Q: How does a binder grip a surface that mixes charged helices with a loop of prolines and glycines?

A: It has to cover nonpolar patches without stranding charges or backbone groups away from water. Here the target is a SnoaL-like domain-containing protein and the binder is a nanobody. Every structure and binding outcome is a prediction, untested by experiment.

Q: These are the sequences, each numbered sequentially rather than by an antibody scheme.

Target: MTTQTQTMTTKEVADKLVGLCREGKFKEATESLYSDEIVSMEAGAPPGGSREAKGLKAVKEKGEWWEANHEVHSATVEGPLVAGSHFACTFKLDVTFKPQNRRFVMEEVAVYKVVDGKVVYEEFFYNM

Starting nanobody: EVQLVESGGGLVQAGGSLRLSCVASGIEFFFYWVAWYRQPPGNERDWVATIFFGTTFYADSVKGRFTVSRDNAKNTLYLQMNSLEPEDTATYYCWDFFFDIWGQGTLVTVSS

Here is the predicted structure of the unmutated complex.
């Protein structure tokens, strides 16, 4: 990408996000594609709170925790399915949760909204 | 196996302060989704405060008086309790969502 550029379309963002995730480059995806004003929704809420985390700092901390505590053995990402300013994909990750040395498969659907070439909203759907 | 151990409880006069600690042991551990609960004598366990990936939440009864913080280098979560009232008397527990484990508790007694 040059320093002078047009804004990426929703499809271009979706393709790049999915491509990076297939390579296990989740941190690069967050750093390159997410708005500072990102809203992230998990499938469950913490006690006394909501499913919502606001701002890039909170989302980066979540990602840093995840990467520090998981070893990714393989990743399958289906999609993207793009419509207007939104896209969806599925993640199927074969991981080890390091603190418990427990290997399992994570499966989830993710839905994203894109504004001005950046992801501004993400929501994850998975069984808890 | 990861264990959570609370400490820092004790007897304190109303208006006083205490800092509780919840230490993870067994392995290296980061406190990202952890809650403090308390169980007053003869009552059910009540939610007090939560830390969730850099965001904190507090029960109305403790807002402005209690603060959650963490020190990842020490595998420790803190609950700073200020302006204590006799109604804050309880056994305080930390709970980690990811491991679904509780500590054994630390008793706080606030005298009038």
């Amino acid at each position: 990408m040059t320093t002078q550029t047009q804004t990426m379309t929703t499809k271009e963002v979706a393709d790049k996000l999915v491509g990076l995730c297939r390579e296990g480059k989740f941190k690069e995806a967050t750093e390159s594609l997410y708005s500072d004003e990102i809203v992230s929704m998990e499938a469950g809420a913490p006690p006394g709170g909501s499913r919502e985390a606001k701002g890039l700092k909170a989302v980066k901390e979540k990602g840093e925790w995840w990467e520090a505590n998981h070893e990714v053995h393989s990743a399958t990402v289906e999609g993207p399915l793009v419509a207007g300013s939104h896209f969806a994909c599925t993640f199927k990750l074969d991981v080890t949760f390091k603190p418990q040395n427990r290997r399992f498969v994570m499966e989830e659907v993710a839905v994203y909204k894109v504004v001005d070439g950046k992801v501004v909203y993400e929501e994850f759907f998975y069984n808890m | 196996e990861v264990q959570l151990v609370e400490s820092g409880g004790g007897l304190v006069q109303a208006g006083g302060s205490l800092r509780l600690s919840c230490v993870a042991s067994g392995i290296e551990f980061f406190f990202y989704w952890v809650a403090w609960y308390r169980q007053p004598p003869g009552n059910e366990r009540d939610w007090v405060a939560t830390i969730f990936f850099g965001t904190t939440f507090y029960a109305d009864s403790v807002k402005g008086r209690f603060t959650v913080s963490r020190d990842n280098a020490k595998n420790t979560l803190y609950l700073q309790m200020n302006s204590l009232e006799p109604e804050d008397t309880a056994t305080y527990y930390c709970w980690d969502f990811f491991f679904d484990i509780w500590g054994q508790g630390t008793l706080v007694t606030v005298s009038s």

Each round changes the best design so far and is compared with it. What does Phe52→Leu in CDR2 do?

A: Computed binding goes down. Neither version settles into a reliable pose, so contacts cannot explain it. Phe52 stays.

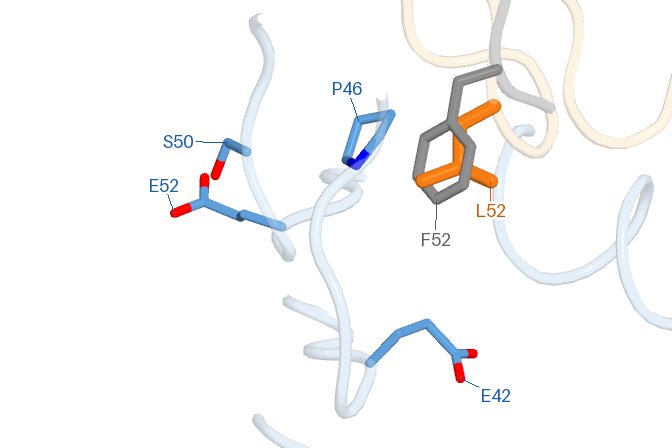
Phe52→Leu near target Pro46 and Ser50, with the old side chain gray, the new one orange and target residues blue. Dashes in these pictures mark polar contacts in a single prediction; some don't hold up in repeat predictions, and the text doesn't count them.

Q: And Phe57→Tyr, also in CDR2?

A: It is predicted to strengthen binding and is kept. A defined pose emerges, with Tyr57 lying against target Gly48 and Gly49 and hydrogen-bonding to the backbone of Ser50. Glycines leave the main chain exposed, which plausibly suits a flat ring with a hydroxyl.

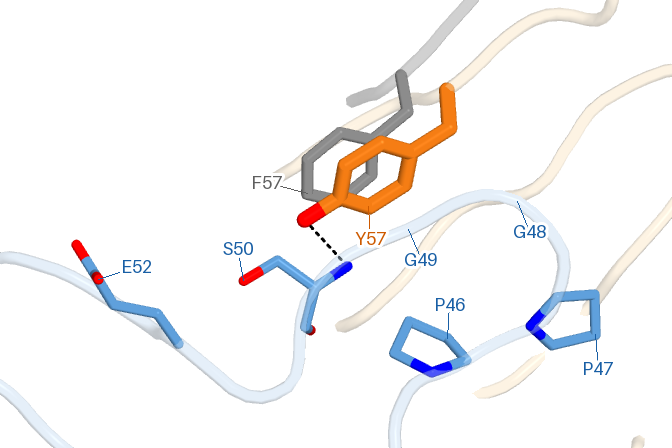
Phe57→Tyr with target Gly48, Gly49 and Ser50.

Q: What about Phe31→Tyr in CDR1?

A: The change is predicted to be deleterious and is dropped. Phe31 has no lasting contact with the target, yet with tyrosine the pose becomes uncertain, for no evident reason.

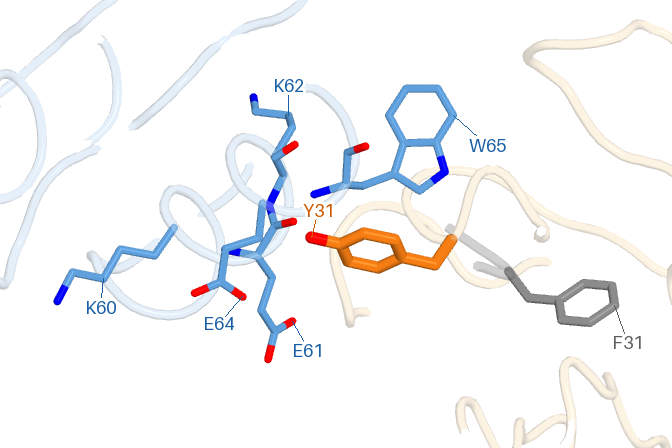
Phe31→Tyr laid onto the earlier design's pose, near target Glu61, Glu64 and Trp65.

Q: How does Phe99→Val in CDR3 fare?

A: Computed binding goes up, and Val99 carries forward. It keeps the old contact with target Phe97 and adds target Gln100, including a backbone hydrogen bond, perhaps because a smaller side chain lets the main chain approach. Binder Trp33 also meets target Ala45 and Pro46, while binder Phe97 leaves target Pro46 and Pro47.

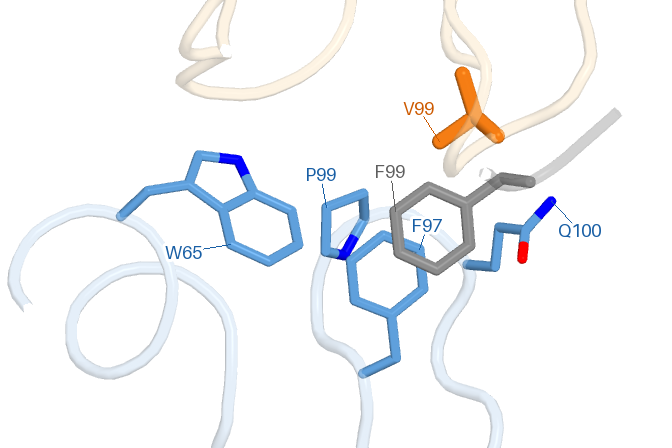
Phe99→Val with target Phe97, Pro99 and Gln100.

Q: What follows from Thr50→Ile in CDR2?

A: Computed binding falls sharply, so Thr50 stays. Threonine hydrogen-bonds to the backbone of target Pro47, and the variant has no dependable pose. Isoleucine is also branched but bulkier and lacks the hydroxyl, suggesting that this bond helps anchor the loop.

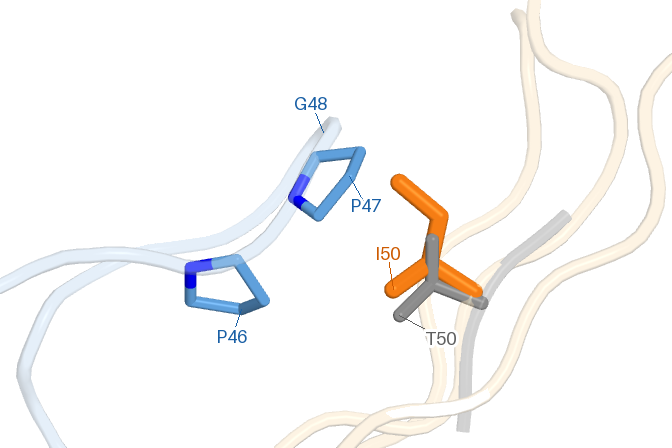
Thr50→Ile laid onto the earlier design's pose, with target Pro46, Pro47 and Gly48.

Q: And Gly54→Phe in CDR2?

A: It is predicted to weaken binding and is set aside. Glycine only grazes target Glu61, whereas phenylalanine rests against target Lys57, Ala58 and Glu61. The added contact does not pay, possibly because the turn needs glycine's flexibility.

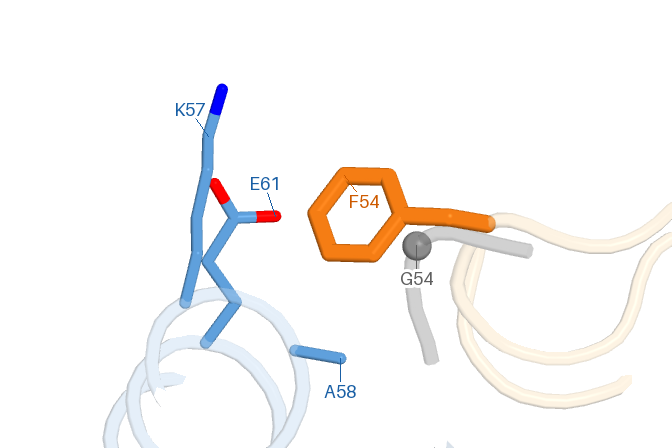
Gly54→Phe with target Lys57, Ala58 and Glu61.

Q: What does Phe31→Tyr do with Val99 in place?

A: This time it is predicted to be beneficial, and it is kept. Neither ring engages the target consistently, so the effect seems indirect. Binder Trp33 moves from target Ala45 and Pro46 to Trp65, binder Ala35 and Phe97 reach target Pro47 and Pro46 respectively, and binder Val99 stops resting on target Gln100.

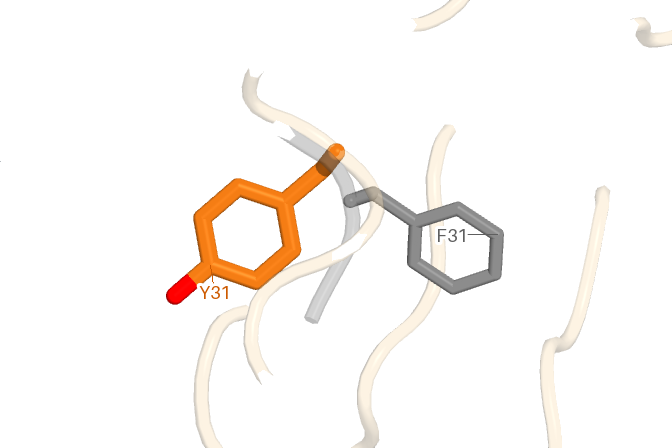
Phe31→Tyr, with no target residue close enough to draw.

Q: What about the binder's Phe97→Trp in CDR3?

A: Computed binding goes down, so phenylalanine remains. It sits against target Pro46 and Pro47, but tryptophan holds neither, and binder Ala35 and Thr50 lose their packing against target Pro47. The larger ring may not fit among these neighbors.

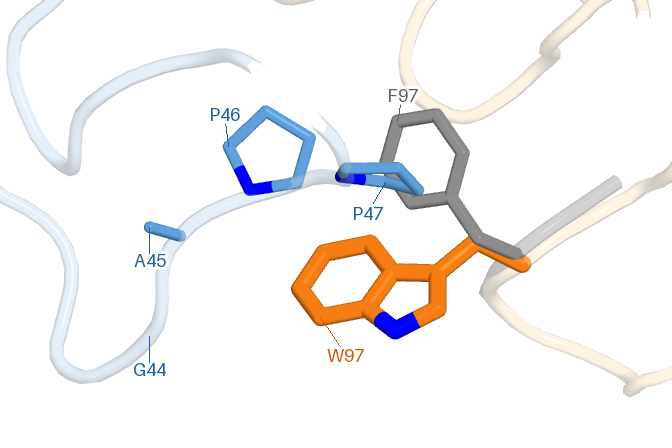
Binder Phe97→Trp with target Ala45, Pro46 and Pro47.

Q: How does Trp33→Tyr in CDR1 turn out?

A: It is predicted to strengthen binding and joins the best design so far. Position 33 trades target Trp65 for Pro46 and Pro47, whose rings generally stack well with aromatics. Binder Phe97 gives up those prolines and binder Phe98 leaves target Phe97, while binder Val99 regains target Gln100.

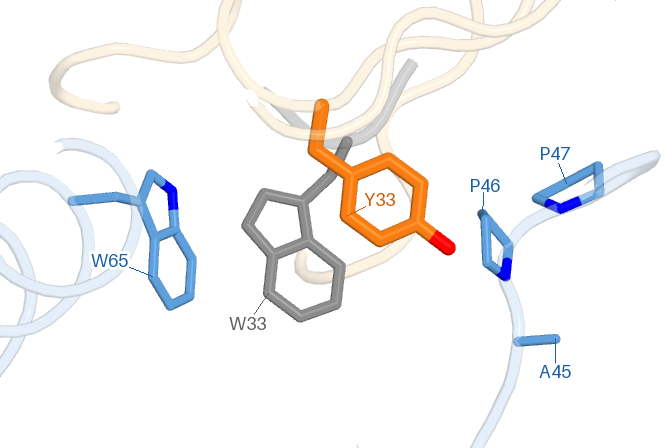
Trp33→Tyr with target Pro46, Pro47 and Trp65.

Q: And the binder's Phe97→Trp alongside Tyr33?

A: It is predicted to be strongly deleterious and is discarded. Neither residue keeps hold of the target here. Binder Phe98 recovers target Phe97, but binder Val2 loses target Pro99, and binder Phe29 and Tyr32 lose their contacts with target Glu64. The damage appears to travel beyond the changed position.

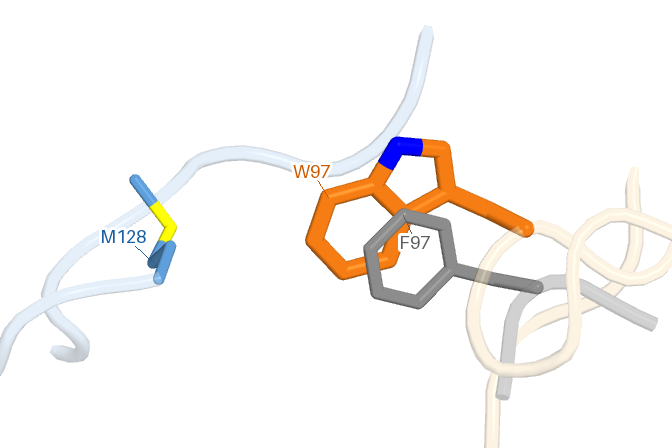
Binder Phe97→Trp with target Met128.

Q: What does Phe53→Leu in CDR2 do?

A: Computed binding drops steeply, and Phe53 stays. Its ring spans target Ala58, Glu61, Lys62 and Trp65 along a helix. With leucine the pose shifts, and the side chain meets target Glu42, Ala53 and Lys62. New contacts form in CDR1, but binder Tyr32 loses target Glu61 and Glu64, and binder Trp47 loses target Pro47. In this setting, the ring seems to hold the alignment.

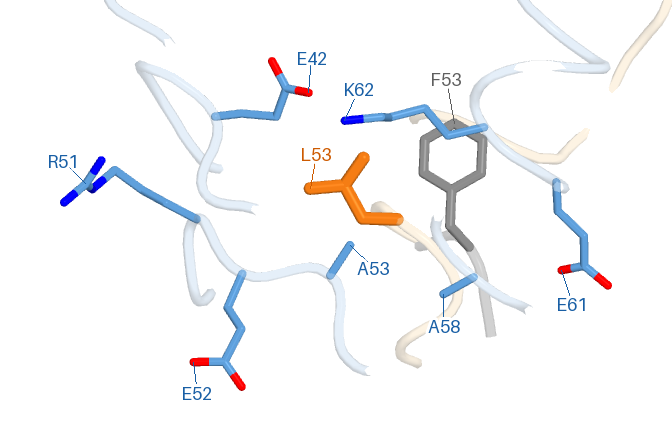
Phe53→Leu with target Glu42, Ala53, Ala58, Glu61 and Lys62.

Q: What about Ile27→Asn in CDR1?

A: It is predicted to weaken binding greatly and is not kept. Isoleucine makes a nonpolar contact with target Pro99 that asparagine fails to maintain. Binder Glu28 also loses target Ala68 and Asn69, and binder Phe29 loses target Glu64, so Ile27 may brace this stretch.

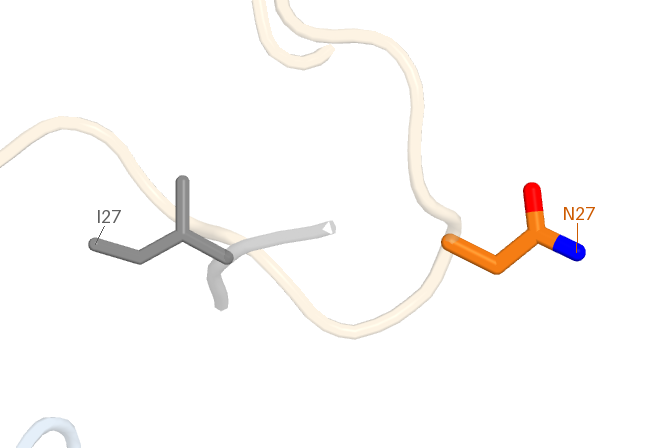
Ile27→Asn with the old binder laid onto the new pose and no target residue close enough to draw.

Q: How does Gly54→Asn fare?

A: Computed binding goes down a long way, so glycine remains. Asparagine turns a glancing contact with target Glu61 into a hydrogen bond, which does not explain the loss. Since both a polar and an aromatic replacement do worse, this turn may have little tolerance for a side chain.

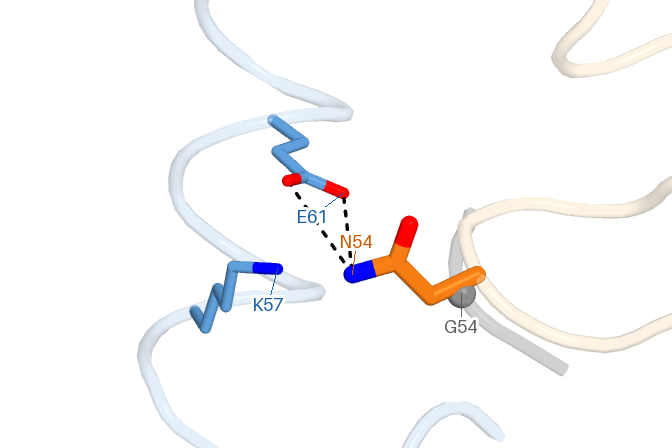
Gly54→Asn with target Lys57 and Glu61.

Q: And Phe53→Asp?

A: The change is predicted to be highly deleterious and is dropped. The ring's contacts along the target helix give way to an uncertain pose. Aspartate offers little nonpolar surface and would bring a negative charge near target Glu61, both plausible costs.

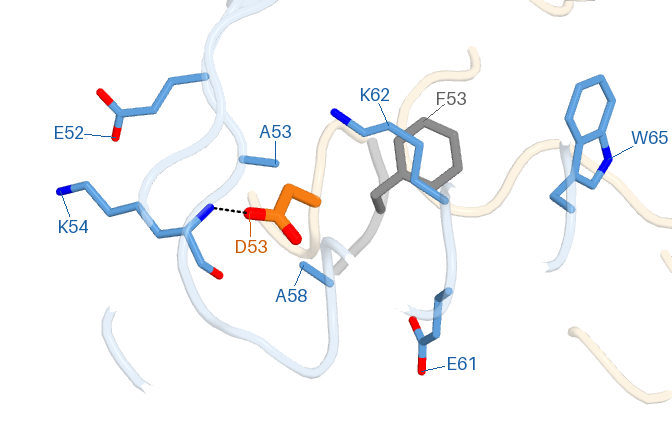
Phe53→Asp with target Ala58, Glu61, Lys62 and Trp65.

Q: What happens with the binder's Phe52→Ala, Phe53→Leu and Phe97→Trp together?

A: Computed binding goes up, and all three carry forward. Ala52 retains the contact with target Pro46. Leu53 holds target Ala58, Glu61 and Lys62 but lets go of Trp65, which binder Tyr33 takes up as it leaves target Pro46. Binder Trp97 now lies against target Pro46 and Pro47, where phenylalanine had no lasting contact.

Leu53 and Trp97 each did worse alone. Shrinking position 52 might leave room for them to rearrange, but Ala52 is not tried separately, so the credit belongs to the combination.

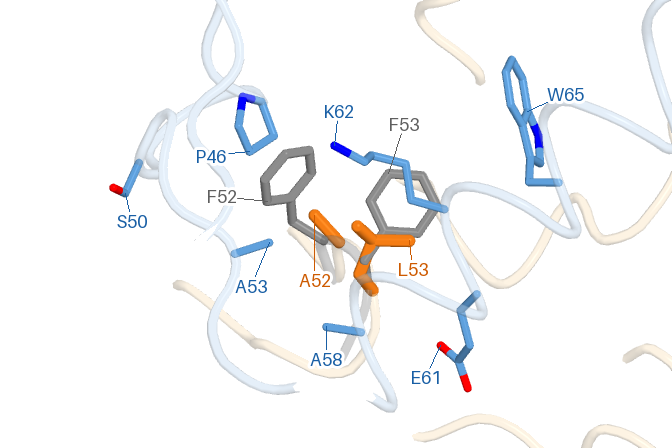
Phe53→Leu and Phe52→Ala with target Pro46, Ala58, Glu61, Lys62 and Trp65.

Q: What does Tyr33→Ile do?

A: It is predicted to weaken binding substantially, so Tyr33 stays. Isoleucine touches target Pro46 instead of Trp65. Binder Phe30 picks up target Trp65 and binder Tyr32 gains target Lys62, but binder Glu28 and Phe29 lose their contacts with target Ala68, Asn69 and Glu64. An aromatic at 33 may keep CDR1 aligned with the helix.

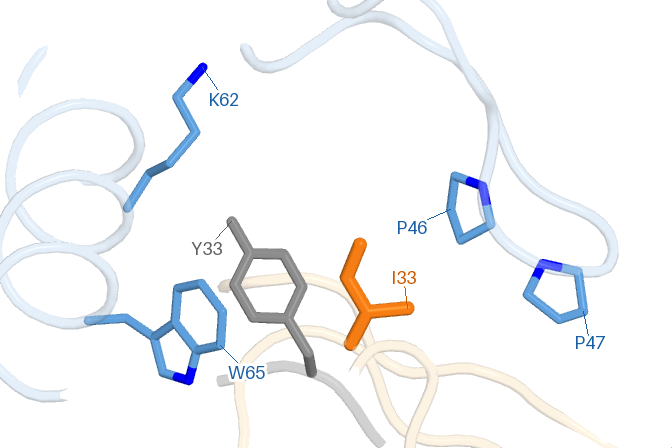
Tyr33→Ile with target Pro46, Pro47 and Trp65.

Q: And Tyr32→Ser in CDR1?

A: Computed binding falls markedly, and Tyr32 is retained. Tyrosine lies against target Glu61 and Trp65 and hydrogen-bonds to Glu64. Serine keeps only Trp65, presumably because it is too short to span them. Binder Glu28, Phe29 and Tyr33 also lose helix contacts, despite small additions at target Ala45 and Pro46.

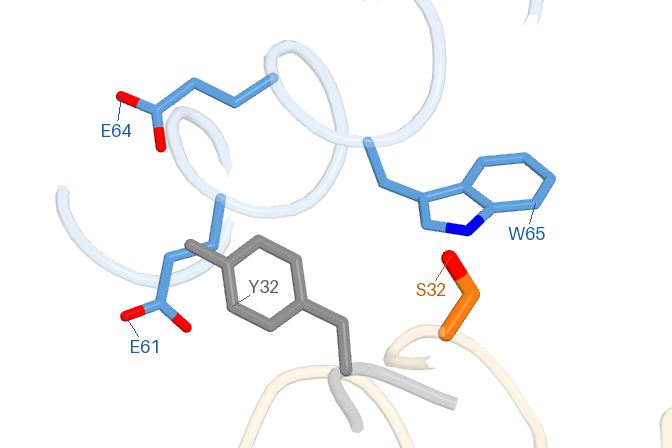
Tyr32→Ser with target Glu61, Glu64 and Trp65.

Q: Which design comes out best overall?

A: The one carrying Tyr31, Tyr33, Ala52, Leu53, Tyr57, Trp97 and Val99. Its predicted binding is far better than the start's, and its interface is modelled with confidence.

Final nanobody: EVQLVESGGGLVQAGGSLRLSCVASGIEFFYYYVAWYRQPPGNERDWVATIALGTTYYADSVKGRFTVSRDNAKNTLYLQMNSLEPEDTATYYCWDWFVDIWGQGTLVTVSS

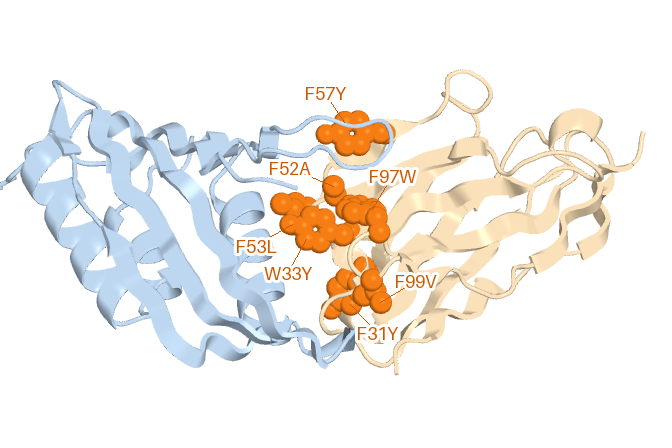
The final complex, target pale blue and binder pale orange, with side chains that differ from the start as orange spheres.

Q: What does this target want from a binder?

A: At the target's Pro46–Ser50 loop, the predictions favor rings and well-placed hydroxyls. Binder Trp47, Trp95 and Trp97 surround the prolines, while Thr50 and Tyr57 hydrogen-bond to the loop's backbone.

Along the target helix around Trp65, they favor aromatics at binder positions 32 and 33, with Tyr32 reaching target Glu64, and a hydrophobic residue at 53. Binder Phe29 and Phe98 also cover target Trp65, and binder Arg70 forms a salt bridge with target Glu61, though it lies near the like-charged Lys57. Around target Phe97, Pro99 and Gln100, they favor aliphatic side chains, as in binder Ile27 and Val99.

They disfavor replacing binder Gly54, removing the hydroxyl at 50, shortening Tyr32, or putting a polar residue at 27 or a charge at 53. Context also matters: binder Tyr31 is favored only once Val99 is present, and Leu53 and Trp97 only in combination with Ala52.